Nanobody mutations at the RUN domain of human RUN domain-containing protein 3A

The binder, a nanobody, covers a surface of helices and loops on the RUN domain of human RUN domain-containing protein 3A, where aromatic and aliphatic side chains lie alongside charged ones. Nothing here is measured; all structures and effects on binding are computed.

Target sequence: DDSSEEFVNFAAILEQILSHRFKACAPAGPVSWFSSDGQRGFWDYIRLACSKVPNNCVSSIENMENISTARAKGRAWIRVALMEKRMSEYITTALRDTRTTRRFYDSGAIMLRDEATILTGMLIGLSAIDFSFCLKGE

Starting binder: EVKLVESGGGLVQPGGSLRLSCAASGFTFDILIMGWYRQTPGKQRDLVADITEGGTPRYGDSVKGRFTISRDNTKNTVYLQMNSLKPEDTAVYYCAALEDDEDFTTYWGQGTQVTVSS

Folding the sequences together gives this model.
């Protein structure tokens, strides 16, 4: 299924962008506000930065069966946000929270650069496009 | 001075309910996450539930469906409604808060005892 392949490739690119120069630091001590070192990922950031998006899917992702790691939750969130055509809303909201974004990303990260603003514009354009139509245009 | 003041603990029969409260004061910056951890002697503190400033809750597996966390940002107070309590829920419950400062400082309350027994 070409639409599944295009979707999977785009989701993988988004995962790489969101992971680029993501901070490897773990919270010290017995409290784990964030995922453990071996399971840390950008989901920790999205949970905080997107918690105020109206009718967001964050709580649903946190409670999904058989998805327990930040990596898996991040991937699930990407799929849901793209399928609901809301990825631009989530990314725009997250980028407006510059303090949180700077806390999770090292300098030079794509999420801290002007390229992230271009990404939100591209995602707005994609929300008007059905991923499956590319197969029919062959 | 930063303070987290817990209340609402106590002794309750199995199947009963309790509501814990934790009021935060003395913070300079916003509190990103507030929550509850519990500890039995000889074990590490385990997540019970936490909730972000935006209201997104997270629950430990053993309490999903029975406990509800909520938060009043105007009072910097977090609540834990504990329903259908079991003897396994017996523990010291600690309030914790993550400050939105440069170091992501974590603060702890003194703890409140919850005992579930016949």
């Amino acid at each position: 299924d070409d639409s599944s392949e295009e979707f999977v490739n785009f989701a993988a690119i988004l995962e790489q962008i969101l992971s680029h120069r993501f901070k490897a630091c773990a919270p010290a001590g017995p409290v784990s506000w964030f995922s453990s070192d071996g399971q840390r990922g950008f989901w920790d950031y999205i949970r905080l930065a997107c918690s105020k998006v109206p009718n967001n899917c964050v709580s649903s992702i946190e409670n999904m069966e058989n998805i327990s790691t930040a990596r898996a939750k991040g991937r699930a969130w990407i799929r849901v946000a793209l399928m609901e055509k809301r990825m631009s809303e989530y990314i725009t909201t997250a980028l407006r929270d510059t303090r949180t974004t700077r806390r999770f990303y090292d300098s030079g990260a794509i999420m801290l650069r002007d390229e992230a603003t271009i990404l939100t514009g591209m995602l707005i354009g994609l929300s008007a496009i059905d991923f499956s139509f590319c197969l029919k245009g062959e | 001075e930063v303070k987290l003041v817990e209340s609402g603990g106590g002794l309750v029969q199995p199947g009963g309910s309790l509501r814990l409260s934790c009021a935060a004061s003395g913070f300079t910056f916003d509190i990103l996450i507030m929550g509850w951890y519990r500890q039995t002697p000889g074990k590490q503190r385990d997540l019970v539930a936490d909730i972000t400033e935006g209201g997104t809750p997270r629950y430990g597996d053993s309490v999903k469906g029975r406990f509800t966390i909520s938060r009043d940002n105007t009072k910097n107070t977090v609540y834990l409604q504990m329903n259908s309590l079991k003897p396994e829920d017996t523990a010291v419950y600690y309030c914790a808060a993550l400050e939105d400062d440069e170091d992501f400082t974590t603060y702890w309350g003194q703890g409140t005892q919850v005992t579930v027994s016949s």

Numbering is sequential along each chain and follows no antibody scheme. At the start, binder Ile33, Ala96, Leu98 and Thr106 surround target Trp33, CDR2 meets target Arg47, and CDR3 meets target Arg99 and Arg103. Each design mutates the reference, meaning the best binder so far, and is compared with it.

The Gly54Ile variant is predicted to bind less strongly than the reference. This CDR2 glycine only grazes target Ser51 and Lys52, and the mutant cannot be placed reliably. The loop may need glycine's small size or flexibility.

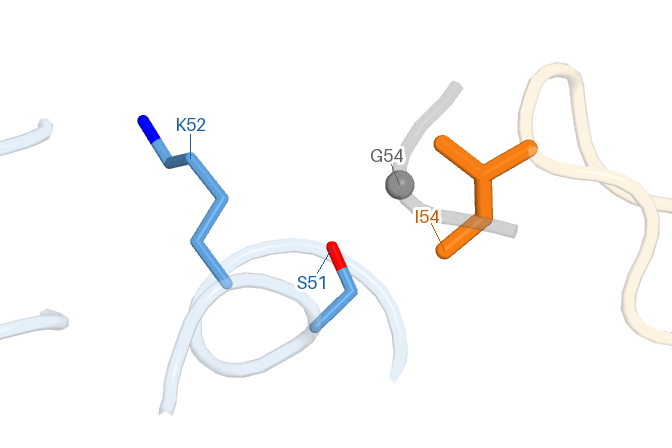
Gly54Ile near target Ser51 and Lys52, with the old side chain gray, the new one orange and target residues blue. The close-ups each come from a single predicted structure, whose polar contacts are dashed; some don't hold up in repeat predictions, and the text doesn't count them.

With Arg58Glu and Thr106Val in place, predicted binding falls sharply. Binder Arg58 hydrogen-bonds to the backbone of target Ser32 and lies against target Arg47 and Glu62, while binder Thr106 hydrogen-bonds to target Trp33. The new contacts are uncertain. Glutamate may repel Glu62 and valine lacks threonine's hydroxyl, but the two effects cannot be separated.

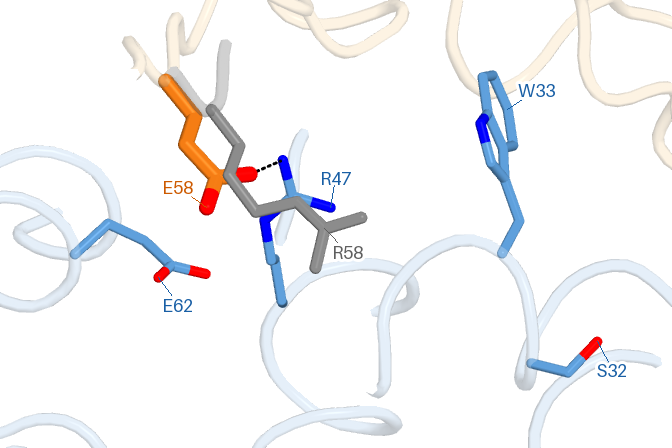
Arg58Glu with target Ser32, Trp33, Arg47 and Glu62.

With Phe29Asp and Ala96Trp, the modelled binder appears to underperform the reference. Binder Phe29 in CDR1 only brushes target Arg99, whereas Ala96 in CDR3 sits against target Trp33. No dependable complex emerges. Tryptophan may be too large for alanine's place, although the aspartate could also contribute.

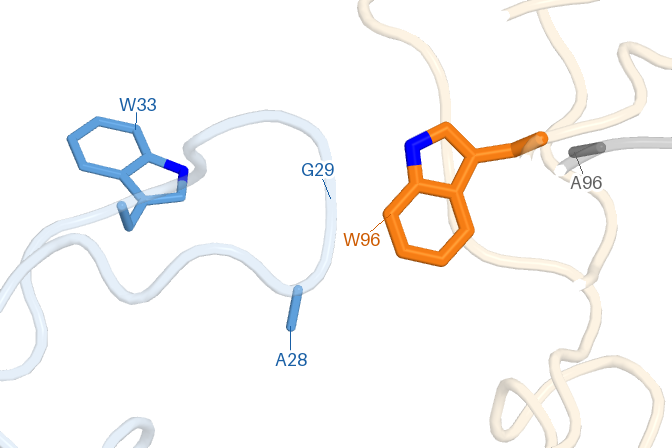
Ala96Trp with target Ala28, Gly29 and Trp33.

The design carrying Leu98Tyr and Asp101Lys is expected to bind more weakly than the reference. Binder Leu98 contacts target Trp33 and Phe34, and binder Asp101 makes a backbone hydrogen bond with target Arg103. The mutant's placement is unresolved; crowding of the aromatic rings and repulsion between lysine and arginine are both plausible.

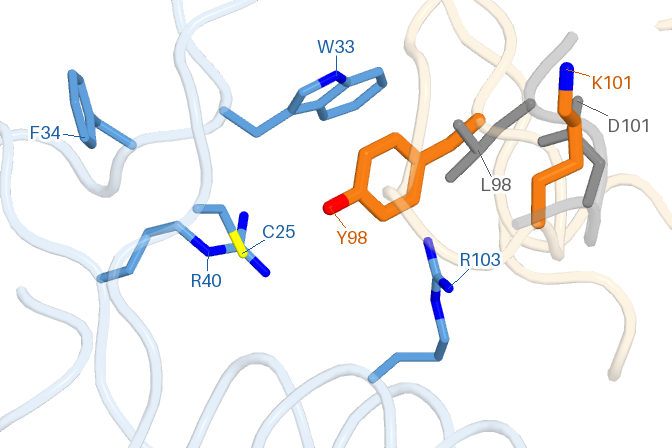
Leu98Tyr and Asp101Lys with target Trp33, Phe34 and Arg103.

With Arg58Ile alone, computed binding drops steeply. Losing this arginine is therefore enough for a large penalty. Isoleucine's contacts cannot be assigned, but its short, nonpolar side chain could neither hydrogen-bond to target Ser32 nor complement the charge of target Glu62.

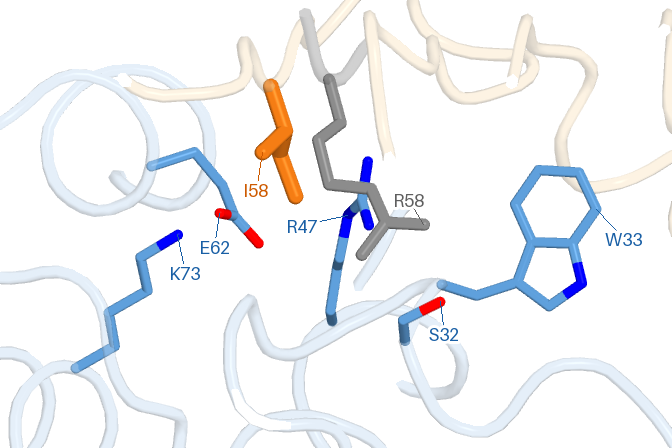
Arg58Ile with target Ser32, Trp33, Arg47 and Glu62.

With Thr105Asp, the binder is predicted to roughly match the reference, and the mutation is not kept. Neither side chain holds a lasting contact with the target. Elsewhere, binder Pro57 gains a backbone hydrogen bond with target Asn63 while binder Arg58 and Asp100 lose hydrogen bonds, changes that may offset one another.

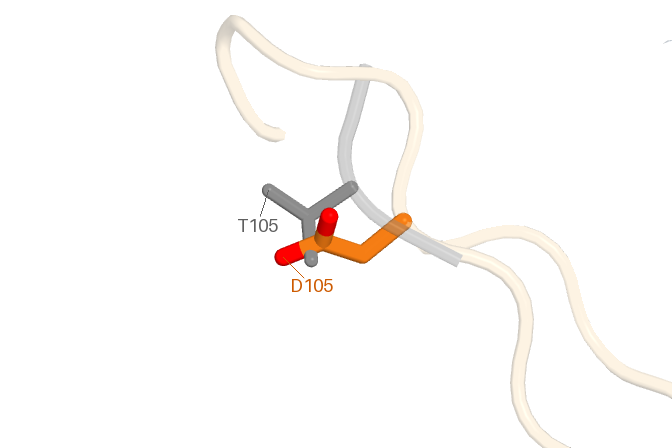
Thr105Asp, with no target residue near enough to be drawn.

The Asp100Glu and Thr106Phe variant is predicted to bind far less strongly than the reference. Binder Asp100 forms salt bridges with target Arg99 and Arg103, and binder Thr106 hydrogen-bonds to target Trp33. The mutant's geometry is uncertain. Glutamate may carry the charge too far out, and phenylalanine replaces a hydroxyl with a bulky ring.

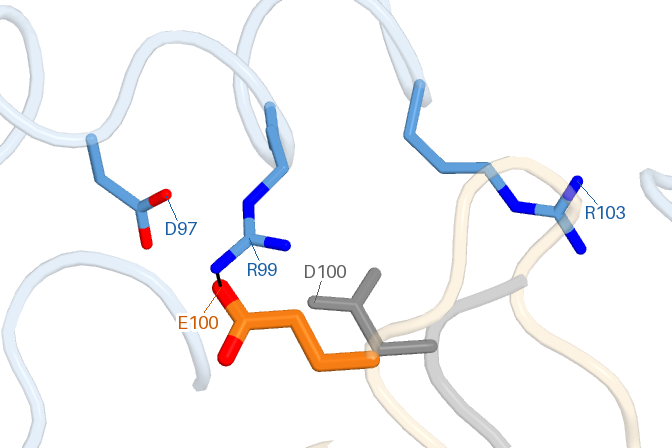
Asp100Glu with target Asp97, Arg99 and Arg103.

With Pro57Ala in place, predicted binding rises, and this design becomes the reference. The CDR2 proline only skims target Arg47 and Ser59, whereas alanine makes backbone hydrogen bonds with target Ser59 and Asn63. Removing the ring frees a backbone amide and may, in this version of the loop, ease the approach to the target helix.

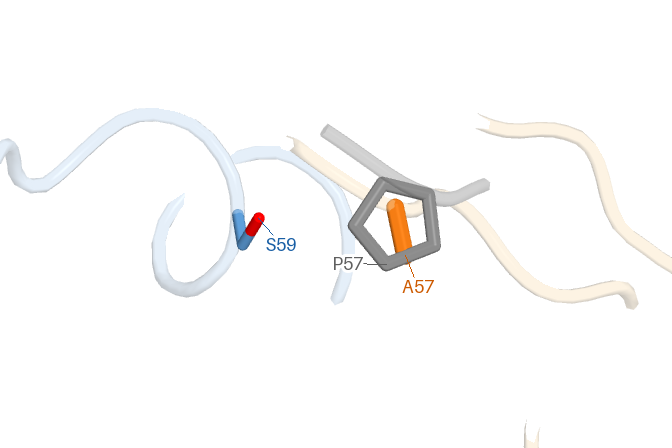
Pro57Ala with target Ser59.

With Arg58Asn, the modelled binder appears to fall far short of the reference. It has no well-defined position on the target. Asparagine can form hydrogen bonds, so polarity alone seems insufficient; arginine's length, charge or both probably matter between target Ser32 and Glu62.

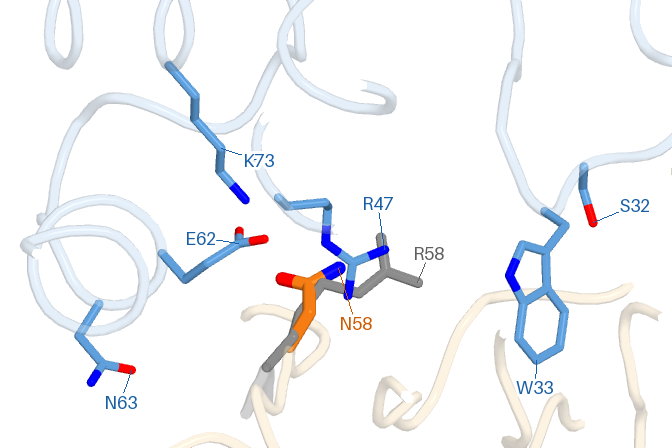
Arg58Asn with target Ser32, Arg47, Glu62 and Asn63.

The Asp50Gln variant is computed to bind much more weakly than the reference. Binder Asp50 rests against target Trp33 and forms a salt bridge with target Arg47. The new arrangement is unclear, but neutral glutamine cannot keep that bridge. The acid may also offset the repulsion between target Arg47 and binder Arg58.

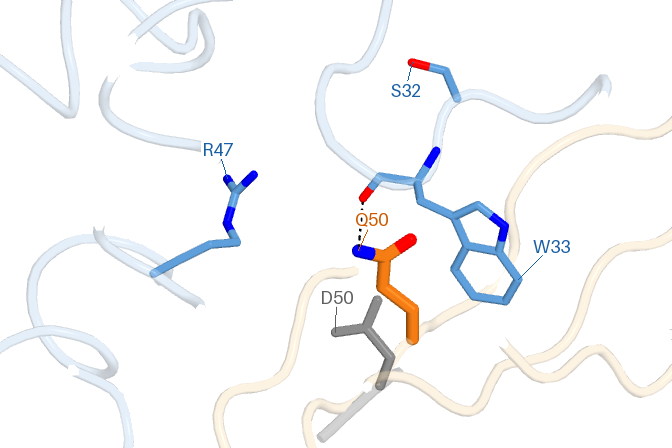
Asp50Gln with target Ser32, Trp33 and Arg47.

With Thr52Leu and Glu102Asp in place, predicted binding falls. Leucine touches target Arg47 as threonine does, and either acid at binder position 102 scarcely reaches the target. These contacts do not explain the decline. It may be indirect, since binder Asp100 loses its salt bridge with target Arg103 and binder Ala57 its hydrogen bond with target Ser59.

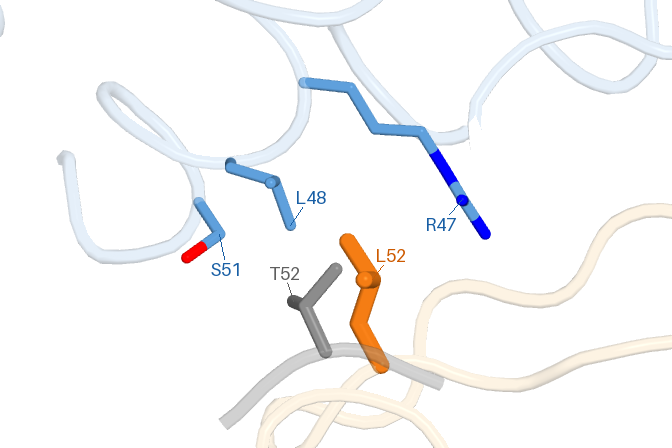
Thr52Leu with target Arg47, Leu48 and Ser51.

With Asp100Tyr, the binder is expected to underperform the reference. Tyrosine keeps the backbone hydrogen bond with target Arg99 and adds a hydrogen bond to target Asp97, but the salt bridges with target Arg99 and Arg103 disappear and the binder shifts. The new contacts apparently do not replace the lost charge pairing.

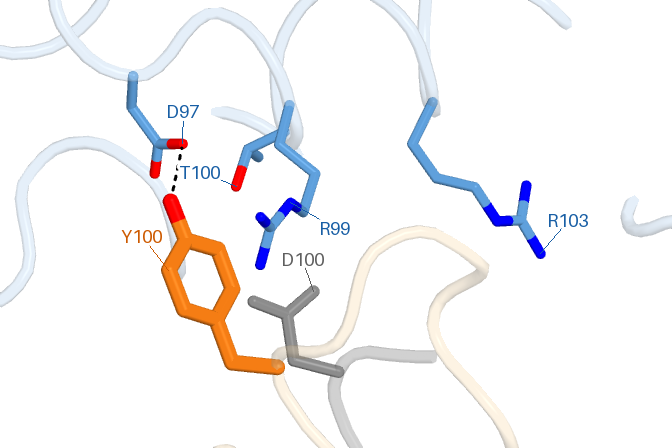
Asp100Tyr with target Asp97, Arg99, Thr100 and Arg103.

The single Thr106Phe variant is predicted to bind less strongly than the reference. Threonine lies against target Val31 and Trp33 and hydrogen-bonds to the latter. Phenylalanine cannot be positioned with confidence, and is probably too large and nonpolar here. The greater loss when it accompanies Asp100Glu suggests a cost for that mutation too, although the references differ.

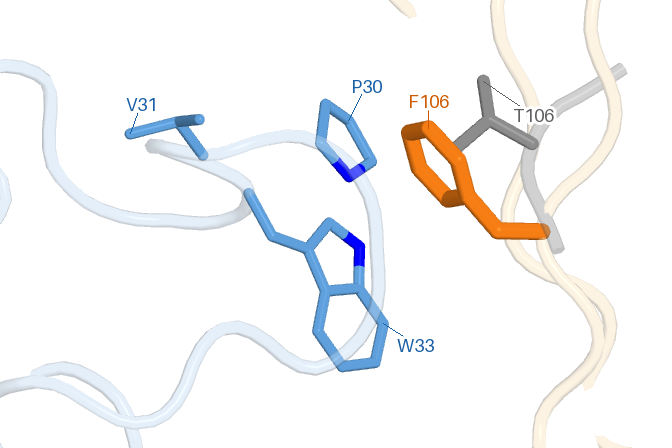
Thr106Phe with target Pro30, Val31 and Trp33.

With Phe29Glu and Asp101Gln in place, computed binding rises, and both pass into the reference. Binder Glu29 forms a salt bridge with target Arg99, which phenylalanine hardly reaches, while binder Gln101 gives up the backbone hydrogen bond with target Arg103. The bridge is a plausible source of the gain, but neither mutation is tested alone.

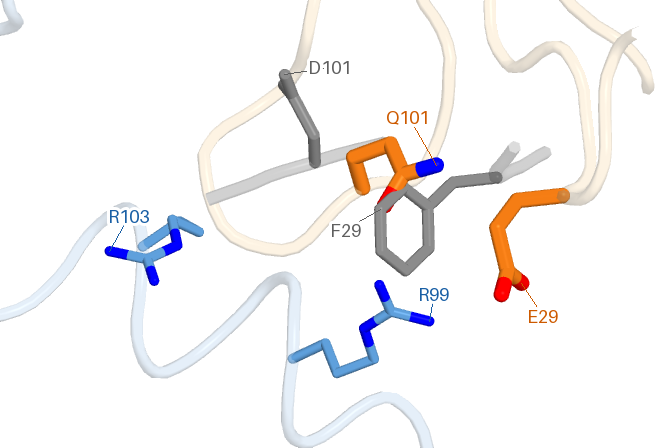
Phe29Glu and Asp101Gln with target Arg99 and Arg103.

With Thr56Val, the modelled binder appears to outbind the reference and replaces it. Threonine contacts target Val58 and Ser59. Valine nestles among target Arg47, Ser51, Val58 and Glu62 and makes a backbone hydrogen bond with Arg47. Exchanging a hydroxyl for a methyl seems to broaden the packing, even though binder Ala57 loses its hydrogen bond with target Asn63.

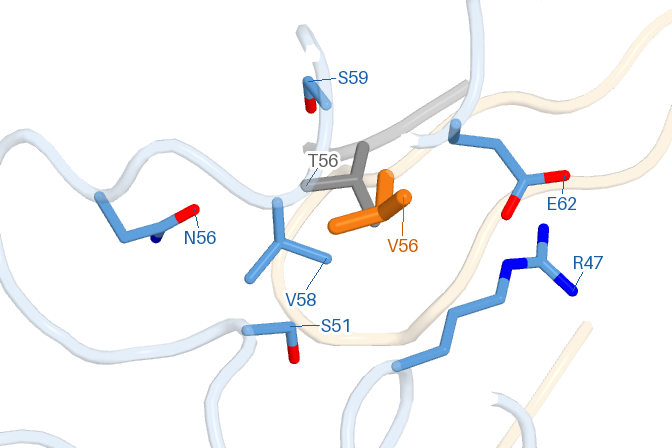
Thr56Val with target Arg47, Ser51, Val58, Ser59 and Glu62.

Thr52Leu on its own is predicted to weaken binding relative to the reference. Both side chains contact target Arg47 and Leu48. However, binder Glu29 loses its salt bridge with target Arg99 and binder Val56 its hydrogen bond with Arg47, suggesting that the larger leucine disturbs the wider fit despite some new contacts.

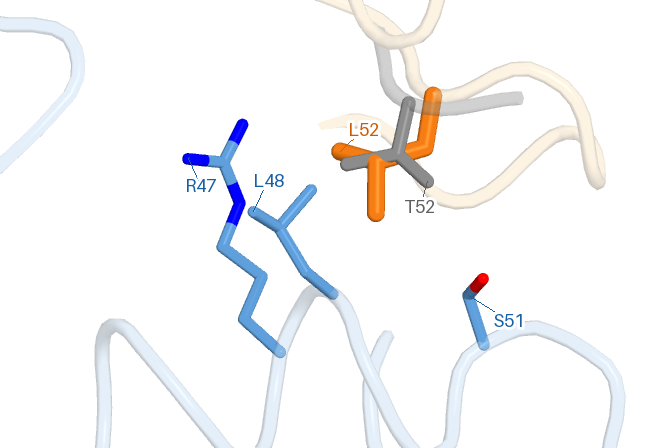
Thr52Leu with target Arg47, Leu48 and Ser51.

With the reversions Ala57Pro and Gln101Asp, predicted binding stays about level, and the reference is unchanged. By now binder Ala57 only grazes the target, whereas proline makes a backbone hydrogen bond with target Asn63. At binder position 101, both residues now make the backbone bond with target Arg103. Alanine's earlier advantage may thus depend on its neighbors.

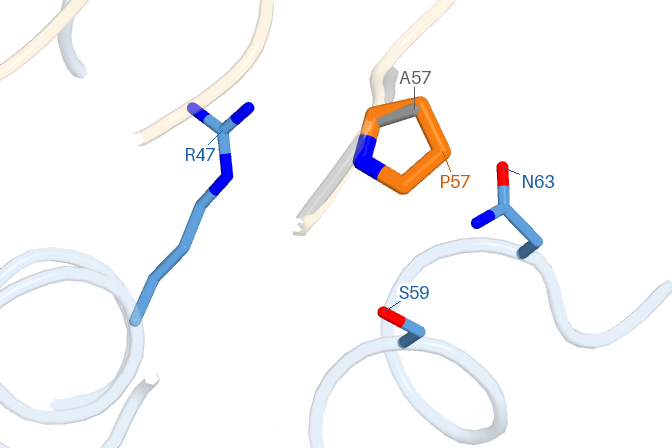
Ala57Pro with target Arg47, Ser59 and Asn63.

With Val56Ser and Ala57Thr, the binder is expected to about match the reference, and neither mutation is kept. Serine gives up most of valine's packing but hydrogen-bonds to target Asn56, and threonine makes backbone hydrogen bonds with target Ser59 and Asn63. The added polar contacts may compensate for the lost packing.

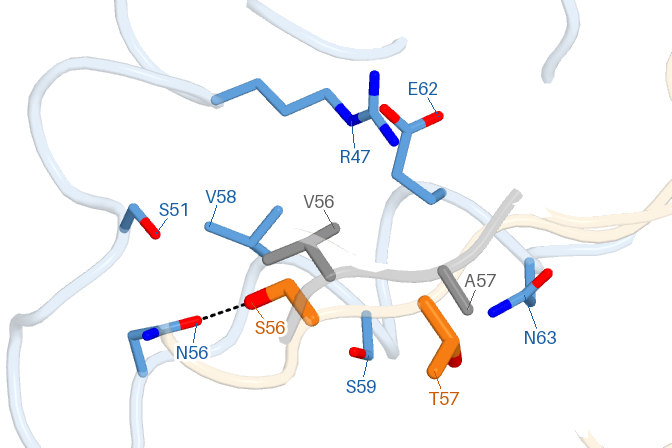
Val56Ser and Ala57Thr with target Asn56, Val58, Ser59 and Asn63.

The Ala57Gln variant is predicted to bind about as strongly as the reference, which stays in place. Glutamine makes backbone hydrogen bonds with target Ser59 and Asn63, and binder Arg58 gains a salt bridge with target Glu62. Binder Val56 loses its hold on target Arg47, which may cancel these gains.

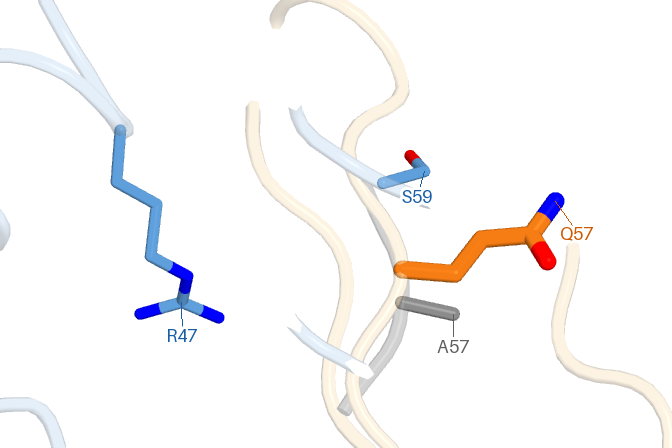
Ala57Gln with target Arg47 and Ser59.

The best design overall carries Phe29Glu, Thr56Val, Pro57Ala and Asp101Gln. It is predicted to bind far better than the start, with moderate confidence in the modelled interface.

Final binder: EVKLVESGGGLVQPGGSLRLSCAASGFTEDILIMGWYRQTPGKQRDLVADITEGGVARYGDSVKGRFTISRDNTKNTVYLQMNSLKPEDTAVYYCAALEDQEDFTTYWGQGTQVTVSS

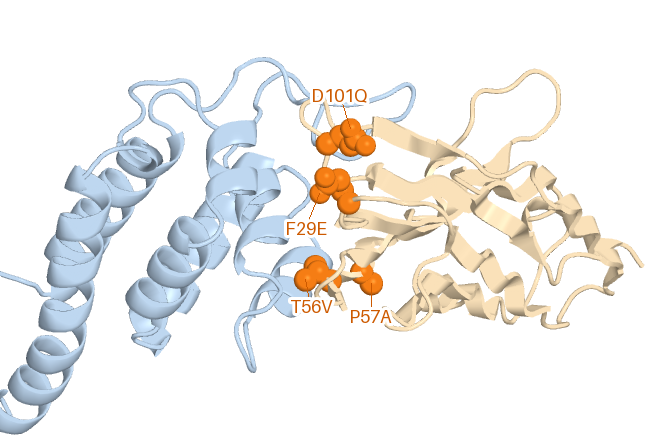
The final complex, with the target pale blue, the binder pale orange and the side chains changed from the start as orange spheres.

The predictions favor a binder that encloses the target's aromatic loop and pairs acids with its basic residues. Binder Ile33, Tyr37, Ala96, Leu98, Phe104, Thr106 and Trp108 cover target Val31, Trp33 and Phe34. A small, hydroxyl-bearing side chain suits binder position 106. An aromatic residue there is disfavored, as it may be at 96 and 98, where the evidence comes only from paired mutations.

In the binder's CDR2, the predictions most strongly favor keeping Asp50 opposite target Arg47 and the long, positive Arg58 beside target Glu62. They also favor Asp100 facing target Arg99 and Arg103 and, less certainly, Glu29 near the same Arg99. Binder positions 52 and 54 are best left small, and valine is preferred to threonine at 56. Position 57, which bonds through the backbone, tolerates several side chains, while 101 accepts aspartate or glutamine and 105 threonine or aspartate. The changes to avoid are removing the charge at binder position 50, 58 or 100 and adding bulk at 52, 54 or 106.